Substitutions in a minibinder against a YaeF/Yiix family amidase

The target was a permuted papain-like amidase of the YaeF/Yiix C92 family, from Comamonadaceae.

Target sequence: MRHRLASVVGAALSLALTLNASTPASHVLRGPILAVPGDIQVGDWIFRGGISSDSRWIRAFSGSAFSHVGIVVQTTPHILIAHATTDDDPTNPDQVIFTGWDAFASAEVADRLAVARPLFMNAAQRIASAHHAAARLGERFLLTGRNSSPLYCTTLLLDAVQAQTDFNPSWQLLDLPVLGGEYLFPKALAQTDLHWIAGTADAP

Starting binder sequence: MKTEKEKAYEKFKKLVKEYKEKYGKKKKIYIQKPPGEDSFYVNVPKSAYPEELLKKLEENGFEVSEFESEDKVVYKAVPKEEER

Modelled complex:
């Protein structure tokens, strides 16, 4: 119990990478904070900044507008995003899930959204990376250090890209009692060589 | 009160369970129904004879497409409209 309070950064890291949703209120339908970009493609990355207190803490801690990231795996008939998350879908907690645009970009869970295209990969590689991430559907969310086979939002994308090409984003060393080791923040992916497609007015 | 989509999902789950019993024992097999979608998804390892699940779904009223990686496949199953 004391450990949970002292582990705010560790819990916040997990929350920043995955938490941006609760079950929407049954009678509230909110439009997304960003309209679907007309040129969105399979393989695009969707960065999200959550509005929960844990997400805001992680955003402030990392110095980034973003607490979470997913990858587009389908554009028709509807956009689907693959991401490793803890509570975006209460019926499928703590796993890789597919989430529609309206739920992923809901004003109930986020105040920032940005779409980027990793043009350091060609179109076939971007599609293959999306399929790699999609093929992990249902695998367990694992907030572990770099060398312990992690599976959280950024590492899902890392693994998918590394199947296609050399890709070496900057890992952050954490020296905390519960979360010792290297962890990959959404900011580290956002700082790679990306072509930015669209974003909310306050997105970097 | 079960809708057509809820009935289709129960059928999908049953077919996956039957497949798992025959071909996927001790294998990690995951199913999901994303909110707001008329599609059902199942992730199976390529070592579990995924073609048998594909056949079973297609024979039982689903249109199926796939995503795959080196060692796994995800089937996207869409219930076909009944011809009545």
């Amino acid at each position: 119990m004391r450990h949970r309070l002292a582990s705010v950064v560790g819990a916040a890291l997990s929350l920043a990478l995955t938490l941006n949703a609760s079950t929407p209120a049954s009678h509230v339908l909110r439009g997304p904070i960003l309209a679907v970009p007309g040129d969105i493609q399979v393989g695009d990355w969707i960065f999200r900044g959550g509005i929960s207190s844990d997400s805001r803490w992680i955003r402030a801690f990392s110095g980034s507008a973003f607490s979470h990231v997913g990858i587009v795996v389908q554009t028709t008939p509807h956009i689907l995003i693959a991401h490793a998350t803890t509570d975006d879908d209460p019926t499928n907690p703590d796993q890789v899930i597919f989430t529609g645009w309206d739920a992923f970009a809901s004003a109930e869970v986020a105040d920032r959204l940005a779409v980027a295209r990793p043009l350091f990969m060609n179109a076939a590689q971007r599609i293959a990376s999306a399929h790699h991430a999609a093929a992990r559907l249902g695998e367990r969310f694992l907030l572990t250090g770099r060398n312990s086979s992690p599976l959280y939002c950024t590492t899902l994308l890392l693994d998918a890209v590394q199947a296609q090409t050399d890709f070496n984003p900057s890992w952050q060393l954490l020296d905390l009692p519960v979360l010792g080791g290297e962890y990959l923040f959404p900011k580290a992916l956002a700082q790679t060589d990306l072509h930015w497609i669209a974003g909310t007015a306050d997105a970097p | 009160m079960k809708t057509e989509k809820e009935k289709a999902y129960e059928k999908f789950k049953k077919l996956v369970k039957e497949y798992k019993e025959k071909y996927g024992k001790k294998k990690k097999i995951y199913i999901q129904k994303p909110p707001g979608e008329d599609s059902f998804y199942v992730n199976v390892p390529k070592s579990a004879y995924p073609e048998e699940l594909l056949k079973k779904l297609e024979e039982n009223g689903f249109e199926v497409s796939e995503f795959e990686s080196e060692d796994k496949v995800v089937y996207k199953a869409v219930p076909k409209e009944e011809e009545r």

All structures and outcomes described here were computed predictions, and none was tested experimentally.

Round 1. The starting binder received p.Pro34Trp/p.Glu37Asn, both in one loop. Pro34 had grazed target Phe98, while Glu37 had hydrogen-bonded to target His78 and rested against Leu80. The pair was predicted to destabilize the complex greatly, and the starting design remained the running best. The variant could not be placed reliably on the target. Exchanging a rigid proline for a bulky tryptophan may have disturbed the loop, but neither substitution was tested alone.

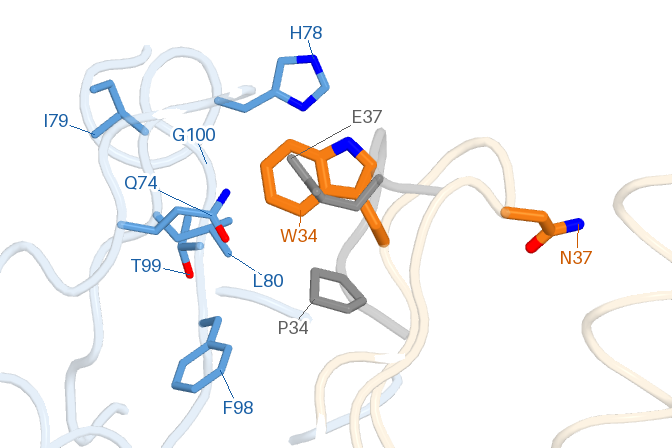
Binder substitutions p.Pro34Trp/p.Glu37Asn, with old side chains in gray, new ones in orange and target residues, including His78, Leu80 and Phe98, in blue. Throughout, dashed lines are the polar contacts of just the one model drawn; a bond that most other predictions lack is treated as absent in the text.

Round 2. In the binder's fourth strand, p.Val74Ser/p.Lys76Arg replaced a valine lying against target Ala135 and Leu137 and a lysine hydrogen-bonded to target Gln74. By the model, this variant was less likely to bind, and it was dropped. No dependable binding arrangement emerged. A small, polar serine may have been a poor partner for the nonpolar surface that valine had covered.

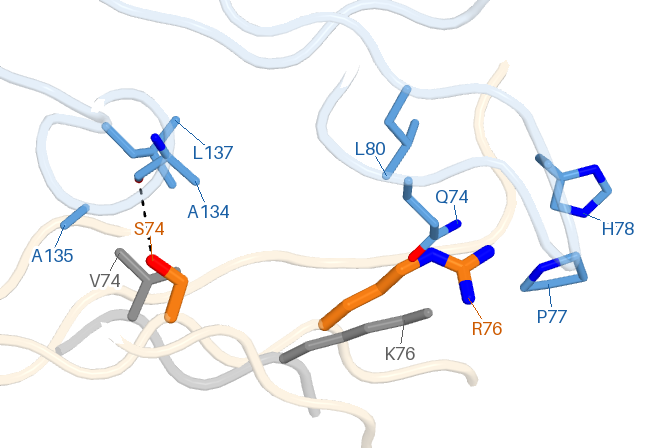
Binder substitutions p.Val74Ser/p.Lys76Arg near target Gln74, His78, Ala135 and Leu137.

Round 3. The pair p.Gln32Tyr/p.Glu37Gln altered the first strand and the following loop. Binder Gln32 had touched target Asn92, Ile97 and Leu137 and hydrogen-bonded to Gln95 and the Val96 backbone; Glu37 had met target His78 and Leu80. Binding was predicted to diminish sharply, and the pair was discarded. The variant's position was uncertain, but a tyrosine ring probably could not reproduce the hydrogen bonds of the glutamine amide.

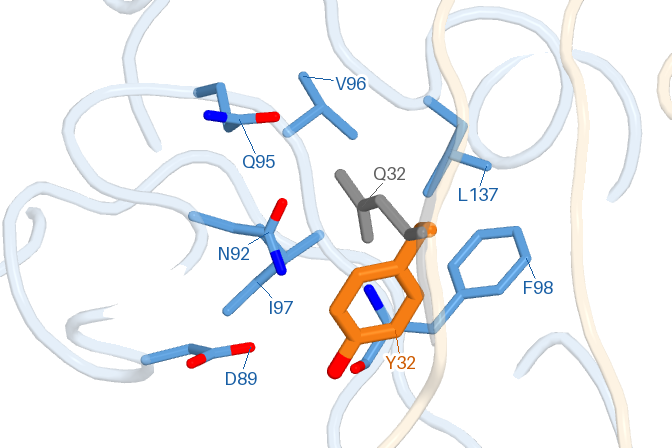
Binder substitution p.Gln32Tyr, overlaid on the earlier design's pose, with target Asn92, Gln95, Val96, Ile97 and Leu137.

Round 4. With p.Tyr30Phe/p.Lys72Glu, the binder changed at a first-strand tyrosine lying across target Leu137, Gly138 and Glu139, and at a fourth-strand lysine salt-bridged to that glutamate. The substitutions were expected to hurt and were not kept. The new contacts could not be assigned with confidence. Repulsion between the two glutamates was one possible cause, and loss of the tyrosine hydroxyl another.

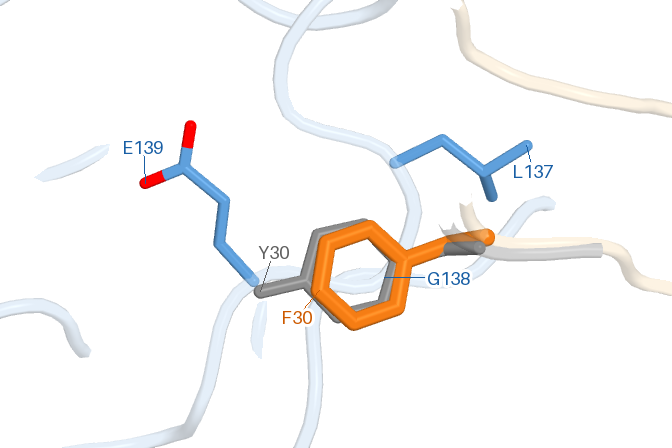
Binder substitution p.Tyr30Phe beside target Leu137, Gly138 and Glu139.

Round 5. The substitutions p.Glu37Arg/p.Lys72Tyr replaced the loop residue that met target His78 and Leu80 and the lysine paired with target Glu139. The model made this variant far less likely to bind, so the starting design still stood. Without a trustworthy structure, the effect of reversing the loop's charge could not be separated from that of placing a ring at position 72.

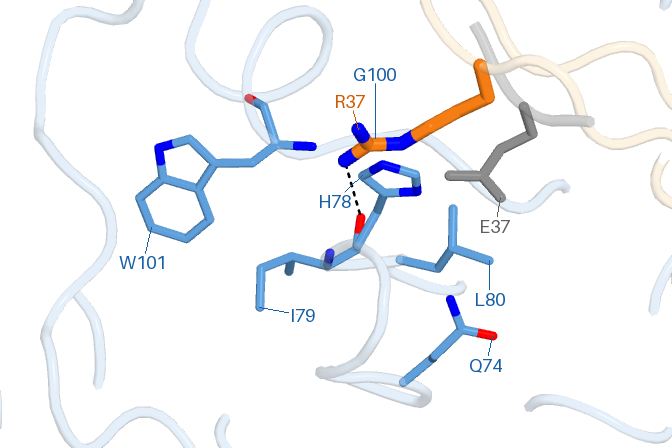
Binder substitution p.Glu37Arg near target His78, Leu80, Gly100 and Trp101.

Round 6. The pair p.Glu37Gly/p.Tyr41Phe changed the same loop contact with target His78 and Leu80, along with a second-strand tyrosine seated against target Leu80 and Phe98. Predicted binding was essentially unchanged, and the running best stayed as it was. Gly37 made no lasting contact, whereas Phe41 kept the tyrosine's partners and also reached target Leu137. Either both substitutions were nearly neutral, or better nonpolar packing offset the lost loop contacts.

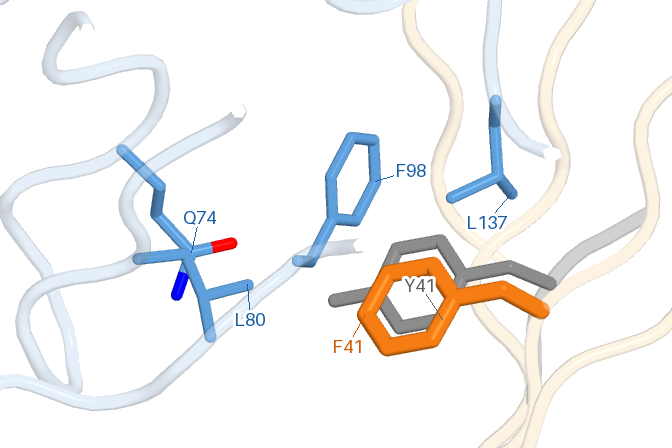
Binder substitution p.Tyr41Phe with target Gln74, Leu80, Phe98 and Leu137.

Round 7. The starting design next received p.Glu37Leu/p.Tyr41Phe, again replacing the glutamate at target His78 and Leu80 and the tyrosine at target Leu80 and Phe98. This pair was predicted to stabilize the complex greatly and became the running best. Leu37 lay against target His78, and Phe41 against Leu80, Phe98 and Leu137. Elsewhere, binder Phe67 gained contact with target Val73, and binder Val74 with target Phe98. Only position 37 differed from round 6, so leucine accounted for the advantage over glycine, perhaps by offering a nonpolar surface and a less flexible loop. Whether Phe41 was also needed remained unknown.

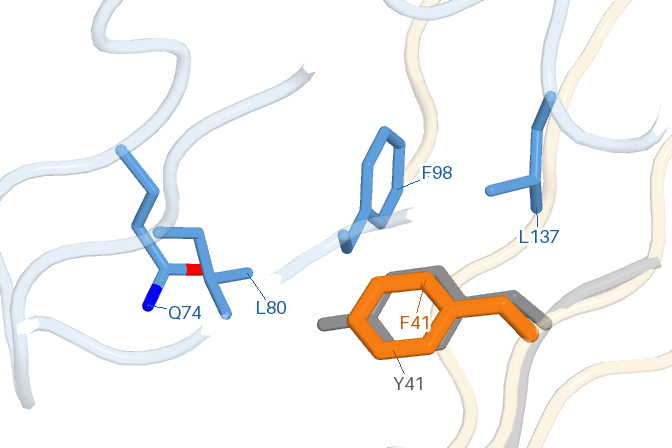
Binder substitution p.Tyr41Phe among target Gln74, Leu80, Phe98 and Leu137.

Round 8. On this new background, p.Ile31Ser/p.Asn43Ser altered the first and second strands. Ile31 had only brushed target Asn92; Asn43 had hydrogen-bonded to the backbone of target Ala135 and Leu137 and leaned on the latter. The pair was predicted to diminish binding and was set aside. Ser31 remained marginal, while Ser43 kept the Ala135 bond and the packing but lost the Leu137 bond. Serine was probably too short to bridge the same stretch of backbone, although removing isoleucine could also have weakened the first strand.

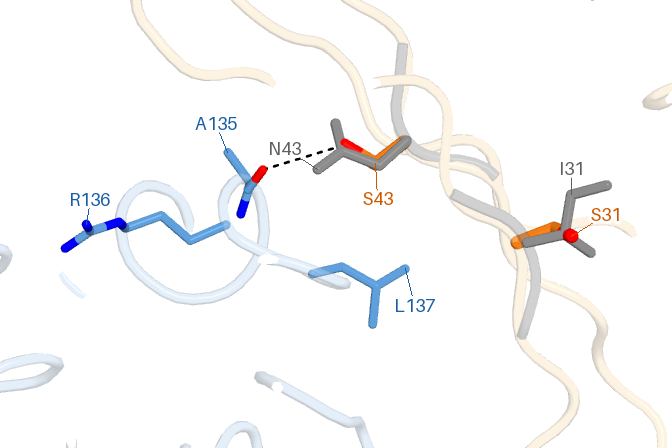
Binder substitutions p.Ile31Ser/p.Asn43Ser with target Ala135, Arg136 and Leu137.

Round 9. The pair p.Gln32Ser/p.Pro35Gln replaced the glutamine bonded to target Gln95 and Val96 and a loop proline resting on target Asp89. A large destabilization was predicted, and neither substitution was retained. Ser32 touched only target Leu137, and Gln35 merely skimmed target Asp88, Asp89 and Pro90. The lost hydrogen bonds and packing at position 32 offered the likeliest explanation, though the loop change may have contributed.

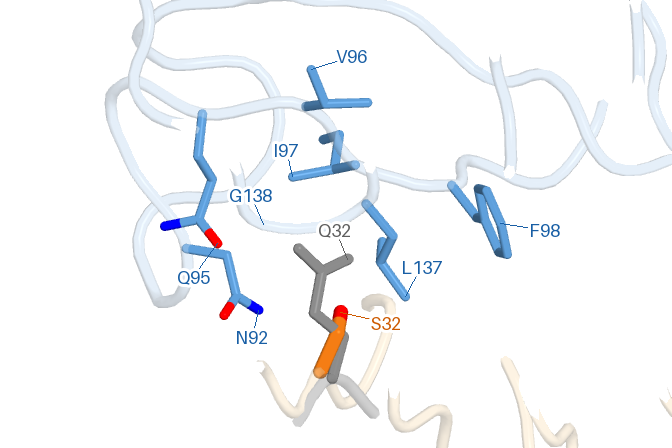
Binder substitution p.Gln32Ser near target Asn92, Gln95, Val96, Ile97 and Leu137.

Round 10. The single substitution p.Lys72Arg exchanged the fourth-strand lysine that formed a salt bridge with target Glu139. It was predicted to boost binding and was carried into the running best. Arg72 did not keep the salt bridge and made only glancing contact with target Ala135. These contacts did not explain the gain, but they suggested that the bridge was dispensable.

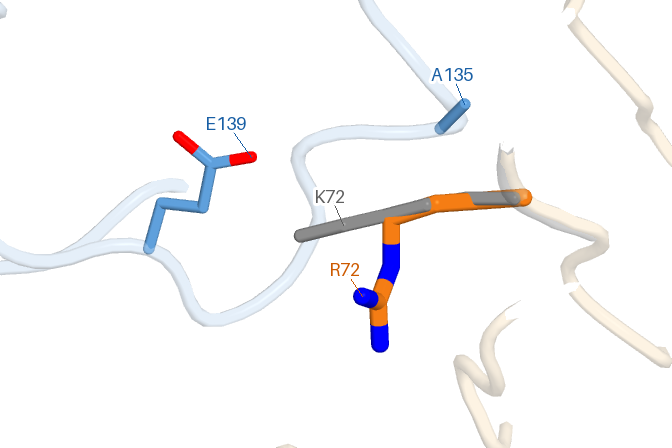
Binder substitution p.Lys72Arg with target Ala135 and Glu139.

Round 11. Applied alone, p.Gln32Val replaced the glutamine that sat among target Asn92, Ile97 and Leu137 and bonded to Gln95 and the Val96 backbone. The variant was far less likely to bind, by the model, and was rejected. Val32 still touched target Asn92 and Leu137 but lost Ile97 and the hydrogen bonds. Binder Val74 also left target Phe98, while the backbone of binder Lys33 gained a bond to target Asn92. This isolated change suggested that the site needed glutamine's reach and its amide, which can both donate and accept hydrogen bonds.

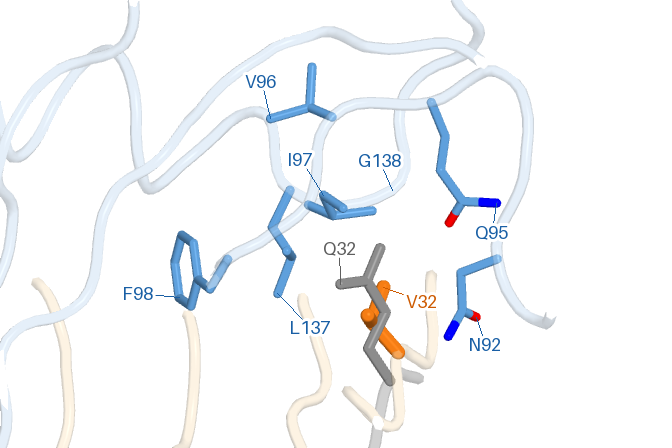
Binder substitution p.Gln32Val beside target Asn92, Gln95, Val96, Ile97 and Leu137.

Round 12. The substitutions p.Tyr30Asp/p.Leu37Ala replaced a ring covering target Gly138 and Glu139 and a leucine that by then only lightly touched target His78, Leu80 and Gly100. They were expected to hurt considerably and were not adopted. Asp30 contacted only target Gly138, and Ala37 stayed peripheral. Binder Phe67 and Val74 both lost target Phe98, although other contacts appeared, including a bond from binder Lys28 to the target Gly138 backbone. Trading a broad ring for a negative charge near target Glu139 was a plausible cause, as was shortening Leu37.

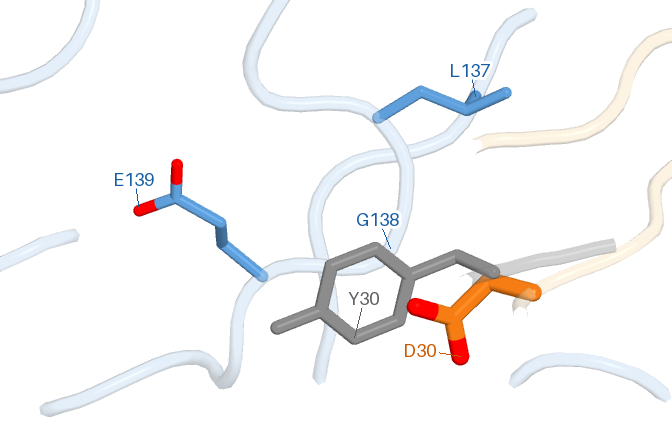
Binder substitution p.Tyr30Asp next to target Leu137, Gly138 and Glu139.

Round 13. In p.Gln32Ala/p.Arg72Val, the glutamine bonded to target Gln95 and Val96 was changed together with the arginine that brushed target Ala135. The complex was predicted to be strongly destabilized, leaving the running best unchanged. The model settled on no reliable placement. Alanine's inability to form side-chain hydrogen bonds fitted the earlier results at position 32, but the share due to Val72 was unknown.

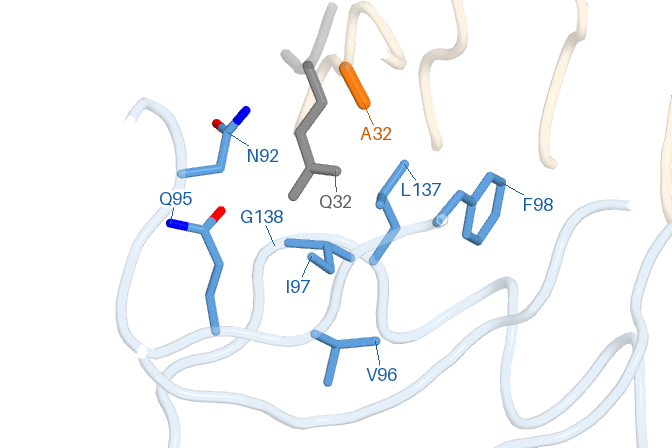
Binder substitution p.Gln32Ala with target Asn92, Gln95, Val96, Ile97 and Leu137.

Round 14. The pair p.Asn43Tyr/p.Lys76Ile replaced an asparagine hydrogen-bonded to the backbone of target Ala135 and Leu137 and a lysine bonded to target Gln74. It was predicted to diminish binding markedly and was abandoned. No credible complex was available for inspection. Tyrosine may have been too large to sit so close to the target backbone, and isoleucine had no polar group to offer target Gln74.

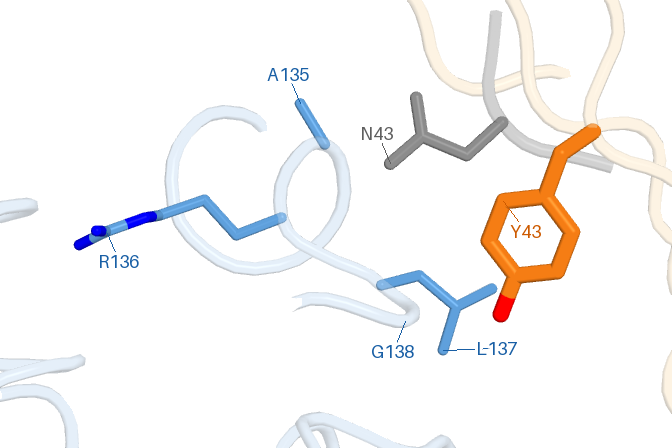
Binder substitution p.Asn43Tyr near target Ala135, Arg136, Leu137 and Gly138.

Round 15. With p.Phe67Gly/p.Lys76Glu, the binder changed at a third-strand ring nestled against target Val73, Phe98 and Ala134, and at the lysine bonded to target Gln74. By the model, binding became much less likely, and the pair was dropped. Gly67 had no persistent partner, and Glu76 bonded to target His78 instead. Binder Phe41 and Val74 both lost target Leu137, and Val74 also lost target Ala135. Despite new contacts from binder Tyr30 and Gln32, removing the ring probably loosened the surrounding nonpolar cluster; the charge reversal may have added to this.

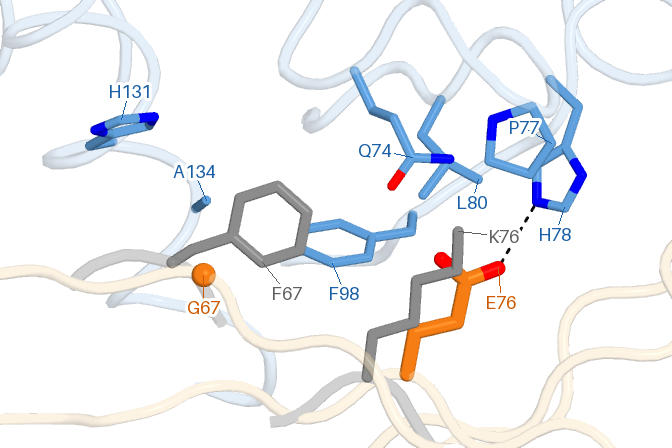
Binder substitutions p.Phe67Gly/p.Lys76Glu with target Gln74, His78, Phe98, His131 and Ala134.

Round 16. The substitutions p.Pro35Arg/p.Ser69Asp replaced the loop proline on target Asp89 and a third-strand serine in faint contact with target His131, His132 and Ala135. Together they were expected to help, and they joined the running best. Arg35 stayed against target Asp89, bonded to it through its own backbone, and also bonded to the target Asp88 backbone. Asp69 settled against target His132 and Ala135. Binder Gln32 gained a bond to the target Phe98 backbone, Lys33 a backbone bond to target Asn92, and Phe67 a contact with target Gln74, while binder Val74 lost target Ala135. Arginine plausibly suited the acidic target loop, and aspartate the histidine-bearing helix, but neither could be credited alone.

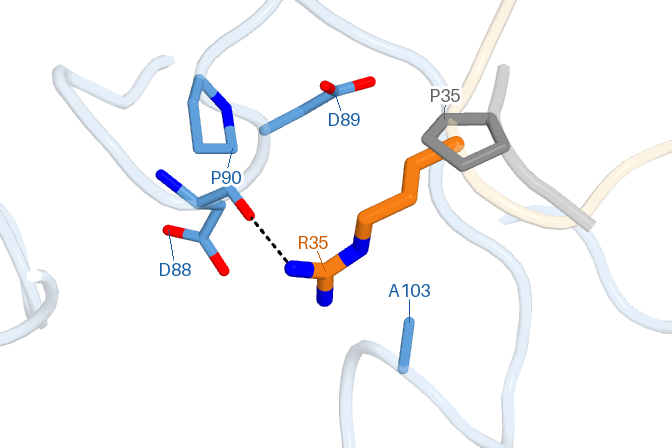
Binder substitution p.Pro35Arg beside target Asp88, Asp89, Pro90 and Ala103.

Round 17. The pair p.Phe67Leu/p.Arg72Lys changed the ring contacting target Val73, Gln74, Phe98 and Ala134 and the arginine at the edge of target Ala135. It was predicted to destabilize the complex and was not kept. Leu67 reached only target His131 and Ala134, while Lys72 restored the salt bridge to target Glu139. Binder Arg35 lost its backbone bond to target Asp89, and Asp69 its contact with target Ala135. Leucine probably filled the ring's site less well, and the return to lysine may have undone the gain of round 10.

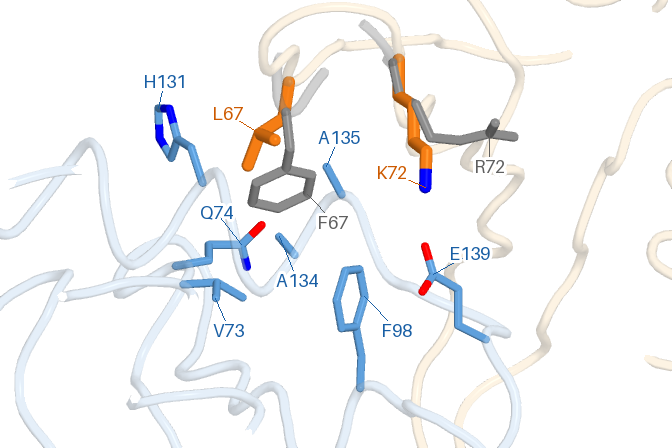
Binder substitutions p.Phe67Leu/p.Arg72Lys with target Val73, Phe98, His131, Ala134 and Glu139.

The best design overall came from round 16 and carried p.Pro35Arg/p.Glu37Leu/p.Tyr41Phe/p.Ser69Asp/p.Lys72Arg. By the model, it was far more likely to bind than the starting design, and its interface was predicted with confidence.

Final binder sequence: MKTEKEKAYEKFKKLVKEYKEKYGKKKKIYIQKPRGLDSFFVNVPKSAYPEELLKKLEENGFEVSEFEDEDRVVYKAVPKEEER

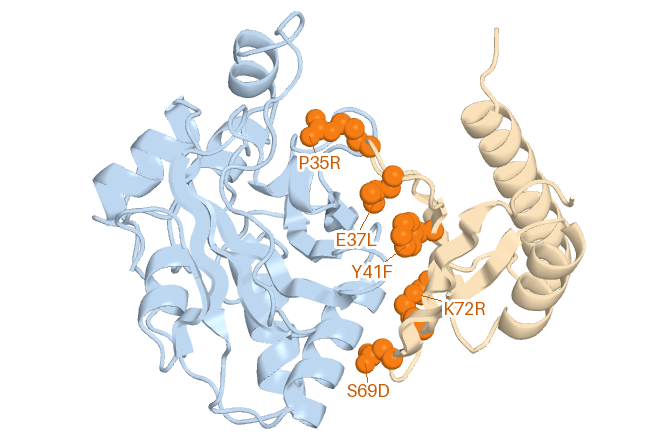
The whole final complex, with the target in pale blue, the binder in pale orange and side chains that differ from the start as orange spheres.

Overall, the predictions favored a binder that combined hydrogen bonds to the target backbone with nonpolar packing around target Phe98. The clearest preference was for glutamine at binder position 32, reaching target Gln95 and the backbone of Val96 and Phe98. Binder Asn43 supplied a shorter amide for the backbone of target Ala135 and Leu137. Binder Phe41, Phe67 and Val74 formed the nonpolar cluster, flanked by the Tyr30 ring over target Gly138 and Glu139 and by Lys76 bonded to target Gln74. At the margins, the model preferred leucine at binder position 37, arginine over lysine at 72, and Arg35 together with Asp69.

The predictions argued against replacing binder Gln32 or preserving the salt bridge to target Glu139 for its own sake. On the less direct evidence of paired substitutions, they also disfavored shrinking Phe67, placing an acid at binder position 30 or 72, making Val74 polar, replacing Lys76, and exchanging Asn43 for either a shorter or a much bulkier side chain.